Scientist: The target is a PEP-CTERM protein-sorting domain-containing protein from Burkholderiales.

Target sequence: MRQAAPCGPDTMRKTSFAALSAMFLIAGAQAGPIDGAISSHTVRLTGFSNGYAVVDGTTDPWGNIGAGRFSGTLDGASFLTYCTDLSQSFGWNNTYTYTLVANGRSHGFTNAQADLLGRLYTRAGQVQNTDQSVAFQLSVWEIMNDLSPASVTAGNFRLLSGASTQQRGLANTWLAEISQADAARSFNAQRLYSSVAQDFVIFTPVPLEQTITRVPEPGTVSLVALAVAGLLASRRRRH

Starting binder: GLKDVEKQLKKLLKVAKESKGSPADKKKIKDAGRELMQMLYDAMPGADEEDMKFLKKLYREAAKNPKIKPYIKGFD

Structure prediction before any mutation:
Amino acid sequence: MRQAAPCGPDTMRKTSFAALSAMFLIAGAQAGPIDGAISSHTVRLTGFSNGYAVVDGTTDPWGNIGAGRFSGTLDGASFLTYCTDLSQSFGWNNTYTYTLVANGRSHGFTNAQADLLGRLYTRAGQVQNTDQSVAFQLSVWEIMNDLSPASVTAGNFRLLSGASTQQRGLANTWLAEISQADAARSFNAQRLYSSVAQDFVIFTPVPLEQTITRVPEPGTVSLVALAVAGLLASRRRRH
Amino acid sequence: GLKDVEKQLKKLLKVAKESKGSPADKKKIKDAGRELMQMLYDAMPGADEEDMKFLKKLYREAAKNPKIKPYIKGFD
């Protein structure tokens, strides 16, 4: 796929564009299924949902790329997502096949990245304006590219131009908040992986079972049911 | 609009043609390329399939120019 110029983790390969030399023996050495594959999906992106900024980063010539929340479809249903690497190599309105990959596997997010991404979405996933749209995408890139994500203007991910002072500051504020030991995480993050196109993130709620801190009632026929059945029906509980 | 994207493309191609390779000329190309990308993204809301094909065509026209290619990415 000539639209595939993936950028990101050390597992990304650049051999696809040097096909004749790369075909020497490298293709045979890389055969195998995607470790941690969960499911296959289709993605088609058609725009930005709440505005964007054109930004320029640390790898010159990086080019002018759009930073913001992408909109489109996942398996034909409405889908909002972000780029997980510094490349935006996909065709708008084109449909591509992706593999959803388990966290902690070679083509998935690391467990640390997934945890921070889930915290980011918990804190800031309700994007309502352009500043939030831009700041969220910048924060995703910072998490994906720096071991101790803290600043969109320092480290391996570093803006050179684009994005306002407010957008940069908002990203840095969110990154500081999600790094606190007590930062909430009510969403999981997982990677939509392609070997030939830009990778994306899916956010899903943490299942209710995992977020409940109270001890579940045993089979609903607990001793409470025998003693307090009438009390439950006749009043608001204040115990 | 689409008409404005075409005007910006012509400006970008002119800036690239007039470039003598100086750092100032490269900055002019980069800045004009940034404006083209802005206009392409601004034209996407409400664009139908025909309009999207046209926007992609304008992008490809710019991207085939080796003086411009380093400064624009990922639209088509």

Every structure and binding effect here is predicted, and none comes from measurement.

Is the candidate K73Y/D76Y predicted to enhance affinity, reduce it or leave it unchanged?

Colleague: Enhance it, so this becomes the reference. Binder Tyr73 keeps the lysine's contact with target Ile65 and adds Pro6, Asp10 and Trp62. Where binder Asp76 only grazed the target, Tyr76 meets Pro9, Asp10 and Lys14 and forms a backbone hydrogen bond with Trp92. The rings probably give this tail more surface to bury.

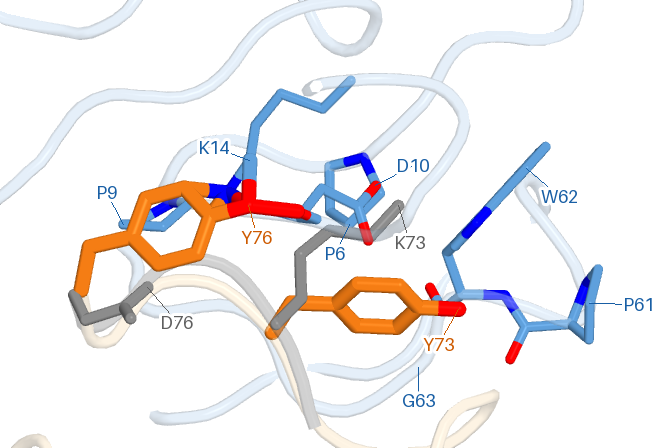
K73Y/D76Y near target Pro6, Asp10 and Trp62, with old side chains gray, new ones orange and target residues blue. Each close-up shows one of several predicted models, with close polar atoms joined by dashes; a bond that most other predictions lack is treated as absent in the text.

Scientist: How does G33A/K56Q affect recognition of the target?

Colleague: Predicted recognition suffers badly, and no reliable pose emerges. In the reference, binder Gly33 skims target Asn64, while binder Lys56 lies against target Trp92 and bonds to its backbone. Either replacement could be responsible.

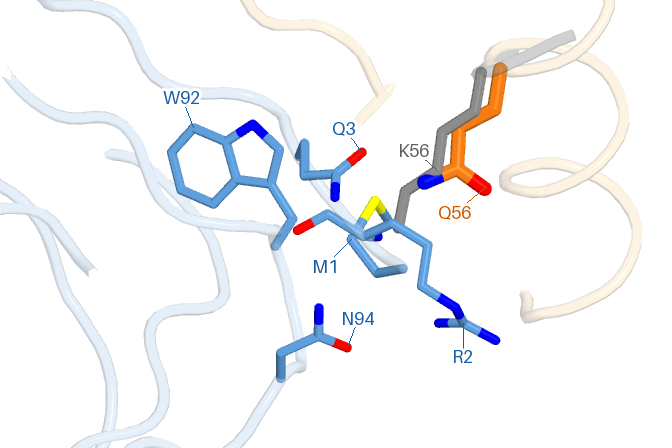
K56Q with target Trp92 and Asn94.

Scientist: Is P45Q/K56Q a help, a hindrance or neither?

Colleague: A large predicted hindrance. Binder Gln45 brushes target Gly47 and Phe48, where proline had no steady contact, but binder Gln56 loses the lysine's hold on target Trp92. That loss may matter, though removing proline could also alter the second helix.

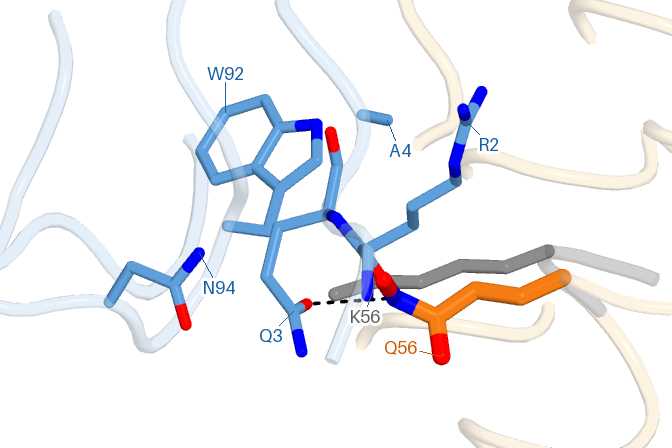
K56Q with target Arg2, Trp92 and Asn94.

Scientist: Does G33A/F75H tend to improve or spoil binding?

Colleague: It is predicted to spoil it badly. Binder His75 meets target Phe70 and Phe90, whereas the phenylalanine met Trp92. Binder Ala33 still only skims target Asn64, but the pose shifts and binder Arg34 loses its hydrogen bond to target Ser161. Both G33A candidates fare poorly, so perhaps even a methyl group is unwelcome there, although neither isolates it.

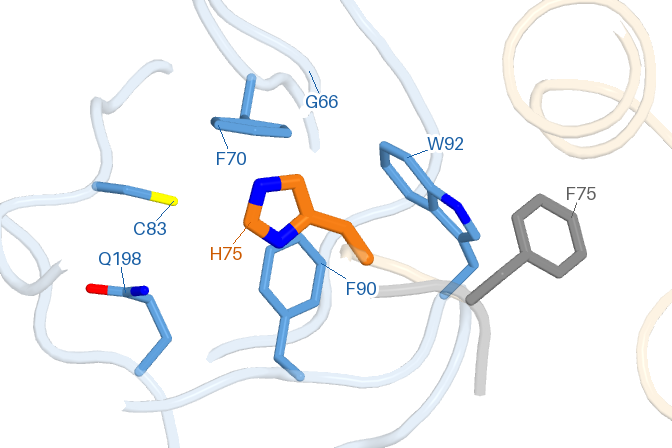
F75H among target Phe70, Phe90 and Trp92, with the old binder laid onto the new pose.

Scientist: Where does M37L/Q38K/K56Q/F75H land relative to the reference?

Colleague: Above it in predicted binding, and it takes over as the reference. Binder His75 now nestles among target Ile65, Gly66, Phe70, Phe90 and Trp92, hydrogen bonding to Gln198 and the Gly66 backbone. Histidine seems suited to this aromatic pocket with polar edges.

Binder Gln56 bonds to target Asn93, Asn94 and the Trp92 backbone. Binder residue 37 trades target Val54 for Asn64, and residue 38 lets go of Val54 but keeps its backbone bond to Tyr52. The credit can't be divided, but K56Q and F75H evidently can work in other company.

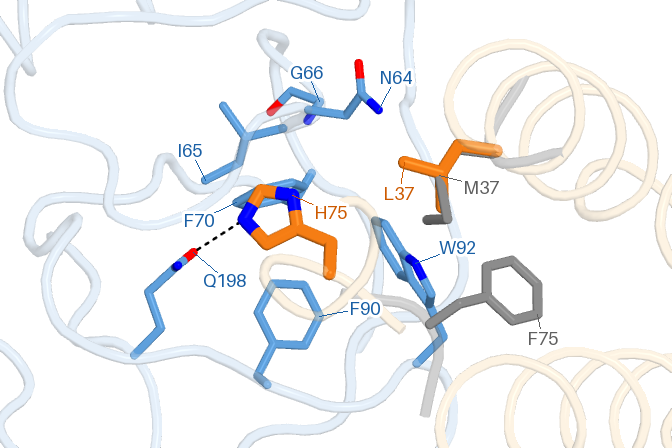
F75H and M37L with target Asn64, Phe70, Trp92 and Gln198, the old binder laid onto the new pose.

Scientist: How would you classify K38R/Y73H/Y76D?

Colleague: As strongly affinity-reducing in the prediction. Binder Arg38 keeps the backbone bond to target Tyr52. However, binder residue 73 gives up target Ala5, Trp62 and Ser89 for Gln3, and residue 76 loses its hold on Phe90 and Gly91. The pose shifts, plausibly because both tyrosines helped seat the tail.

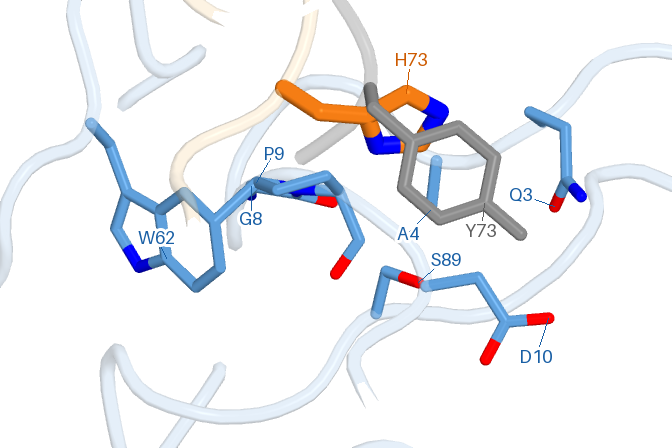
Y73H with target Gln3, Trp62 and Ser89.

Scientist: What does Y59F/A63Q/K69R do to recognition?

Colleague: Predicted recognition improves, making this the reference. None of the new side chains touches the target steadily, and of the old ones only binder Lys69 even grazed it, at Trp62. The pose shifts: binder Glu49 gains a salt bridge to target Arg44, while binder Tyr41 and Gln56 meet target Gly66 and Gly91, respectively. The effect seems indirect, and the contacts don't reveal its cause.

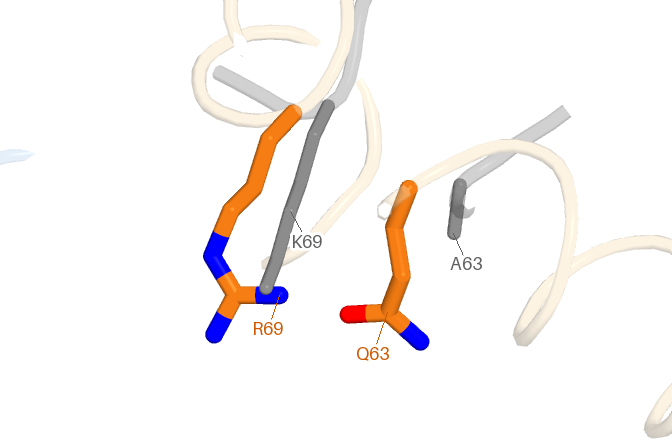
K69R and A63Q, with no target residue close enough to draw.

Scientist: What's your verdict on R34Y/D42L/H75F/Y76L?

Colleague: A major predicted hindrance, leaving no trustworthy pose. In the reference, binder Arg34 hydrogen bonds to target Asn64 and Ser161, binder Asp42 to target Tyr52, and binder His75 to target Gly66 and Gln198. Binder Tyr76 rests on target Phe90 and Gly91. Disturbing so many anchors may be too much, and leucine and phenylalanine side chains cannot replace the hydrogen bonds.

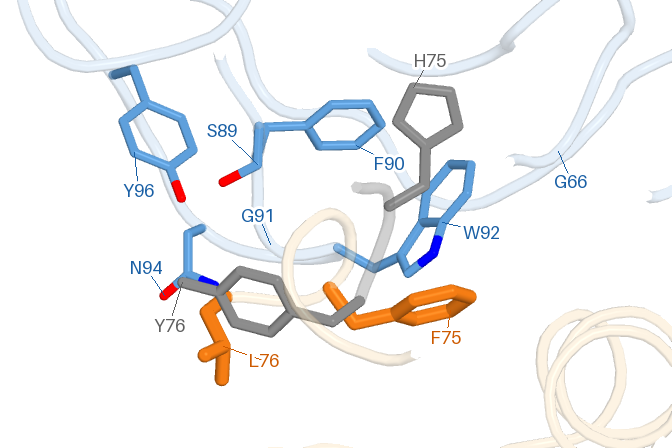
H75F and Y76L near target Gly66, Phe90 and Trp92, with the variant laid onto the earlier pose.

Scientist: Would Q56K/Y73K improve binding or spoil it?

Colleague: It is expected to spoil it. Binder Lys56 keeps the hydrogen bonds to target Trp92 and Asn94 but loses the glutamine's close fit against Gly91 and Trp92. Binder Lys73 hardly reaches target Ser89, whereas tyrosine bonded to it and leaned on Trp62. The pose shifts, and the salt bridge to target Arg44 also goes.

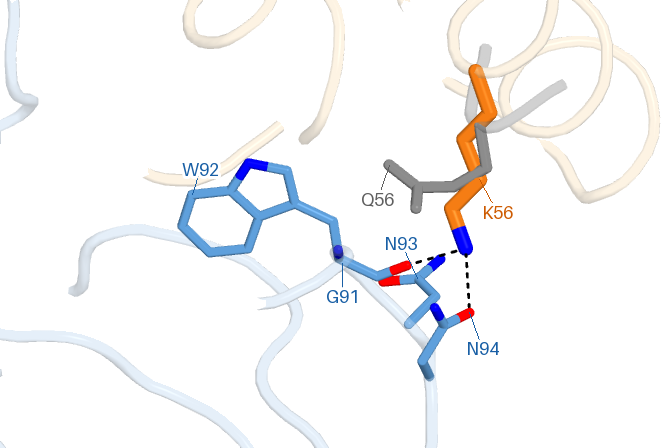
Q56K beside target Gly91, Trp92, Asn93 and Asn94.

Scientist: Where does R34L/K38F/Y73F stand against the reference?

Colleague: Far below it, with no dependable predicted pose. Binder Leu34 cannot make arginine's hydrogen bonds to target Asn64 and Ser161, and binder Phe73 lacks the hydroxyl for bonding to target Ser89. Binder Lys38 held target Tyr52 only through its backbone, so I suspect the other two replacements more.

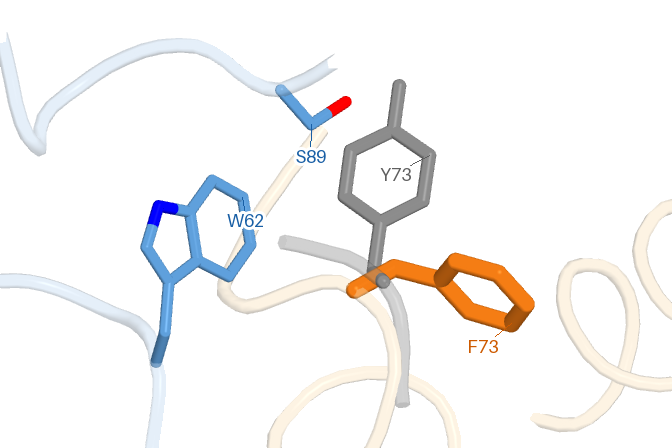
Y73F near target Trp62 and Ser89, with the variant laid onto the earlier pose.

Scientist: Is R34K/K38N/Q56K/Y76V affinity-enhancing, affinity-reducing or neutral?

Colleague: Affinity-reducing, by prediction. Binder Lys34 keeps target Val54 but loses Val55, Asn64 and Ser161, suggesting that charge alone cannot replace arginine's branched, hydrogen-bonding tip. Binder Asn38 retains the backbone bond to target Tyr52. In the shifted pose, binder Lys56 again fits less closely against target Gly91 and Trp92, and binder Val76 only brushes target Phe90 and Gly91.

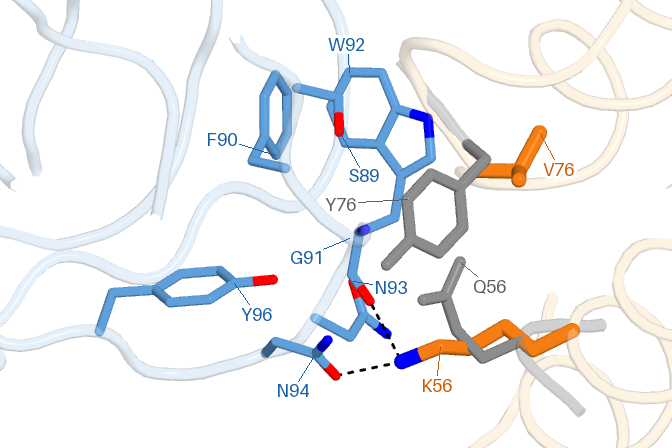
Y76V and Q56K near target Phe90, Gly91, Trp92 and Asn94.

Scientist: How well does the binder recognise the target with E49L/Y73R?

Colleague: Far less well, in the model. Binder Leu49 loses glutamate's salt bridge to target Arg44 and its hydrogen bond to Asn93. Binder Arg73 abandons target Trp62 and Ser89 for the Ser87 backbone, and the pose shifts. Weakening two separate patches probably costs more than one new bond repays.

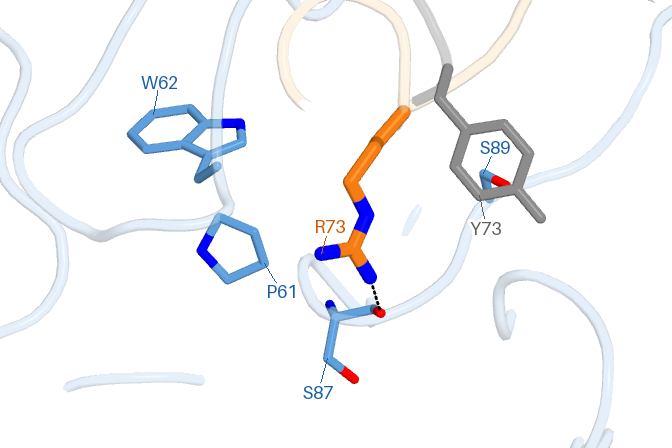
Y73R with target Trp62, Ser87 and Ser89.

Scientist: Does D42S/P70A help or hinder?

Colleague: It is predicted to hinder greatly, and no convincing pose forms. Serine may be too short to reach target Tyr52 as binder Asp42 does. Binder Pro70 makes a backbone bond with target Gly63. Alanine could too, but might leave the loop floppier.

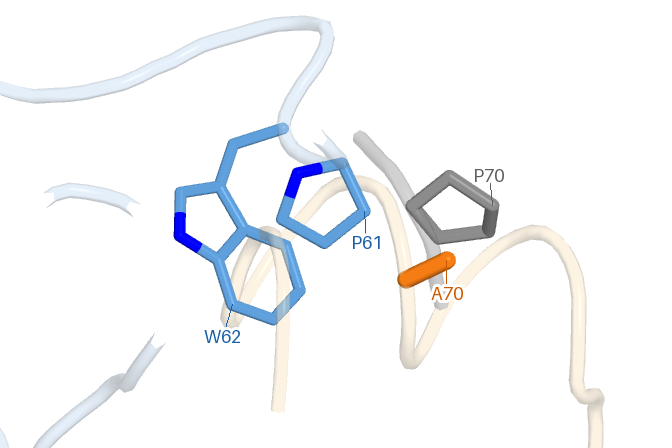
P70A near target Pro61 and Trp62, with the variant laid onto the earlier pose.

Scientist: Does binding tend to gain or lose from M52I/P70F/Y73L?

Colleague: It loses heavily in the prediction. Binder Ile52 still touches target Asn93, and binder Phe70 keeps the bond to target Gly63 while adding contact with Pro61 and Trp62. But binder Leu73 retains only target Trp62, dropping Ser89, and the shifted pose loosens binder Gln56 from target Gly91 and Trp92. Extra hydrophobic contact apparently doesn't compensate.

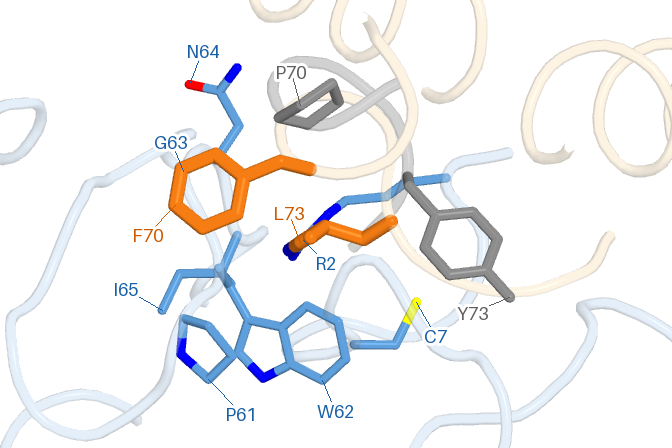
Y73L and P70F near target Pro61, Trp62 and Gly63.

Scientist: And where does Q56K/Y73K/H75F land?

Colleague: Below the reference in predicted binding. Binder Lys56 keeps target Trp92 and Asn94 but loses Gly91. Binder Lys73 moves from target Trp62 and Ser89 to Asn64 and Ile65, and binder Phe75 keeps only Trp92 from histidine's pocket. The tail's backbone bonds to target Phe90 also vanish. Since Q56K/Y73K already falls short, H75F's own cost is uncertain.

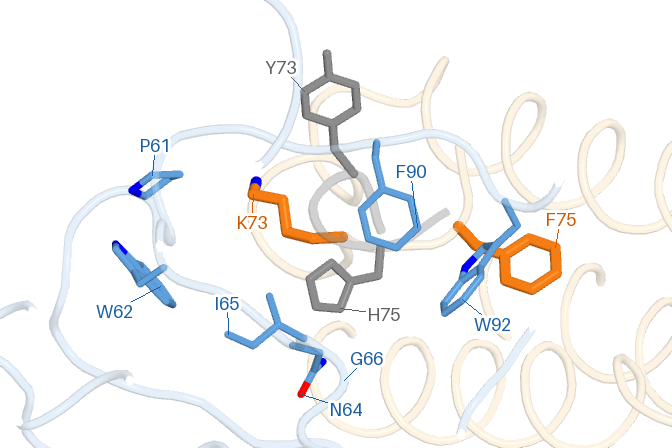
Y73K and H75F with target Trp62, Asn64, Ile65, Phe90 and Trp92.

Scientist: Which design comes out best overall?

Colleague: The one combining K73Y/D76Y, M37L/Q38K/K56Q/F75H and Y59F/A63Q/K69R. It is predicted to bind far better than the start, with a confidently modelled interface.

Final binder: GLKDVEKQLKKLLKVAKESKGSPADKKKIKDAGRELLKMLYDAMPGADEEDMKFLQKLFREAQKNPKIRPYIYGHY

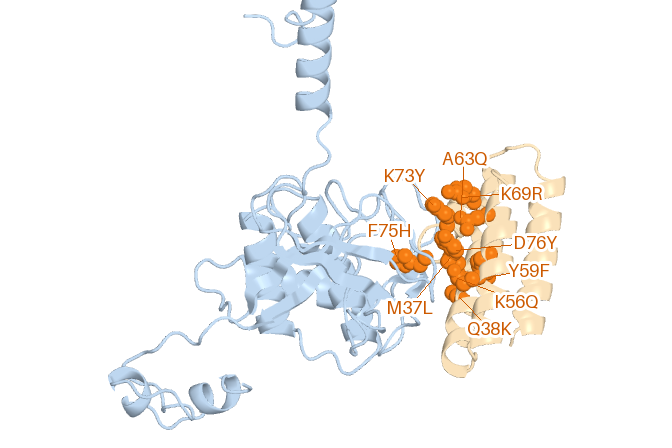
The final complex, target pale blue and binder pale orange, with side chains that differ from the start as orange spheres.

Scientist: What does this target want from a binder?

Colleague: On the binder's second helix, the predictions favor Arg34 bonding to target Asn64 and Ser161, and Asp42 bonding to target Tyr52. Binder Tyr41, never replaced, lies against target Phe48, Tyr52, Val54 and Trp92, and binder Lys30, also untested, pairs with target Asp56. On the third helix, they favor acidic Glu49 facing target Arg44, and Gln56 beside target Trp92 and Asn94.

In the binder's tail, they favor rings that can also hydrogen bond: Tyr73 at target Trp62 and Ser89, His75 between target Phe70, Phe90, Trp92 and Gln198, and Tyr76 over target Phe90 and Gly91.

They argue against swapping polar anchors for hydrophobic side chains, giving up the tail's tyrosines, enlarging binder Gly33 or replacing binder Pro70. Every candidate combines replacements, so these preferences are inferences, and a residue's worth can depend on its company.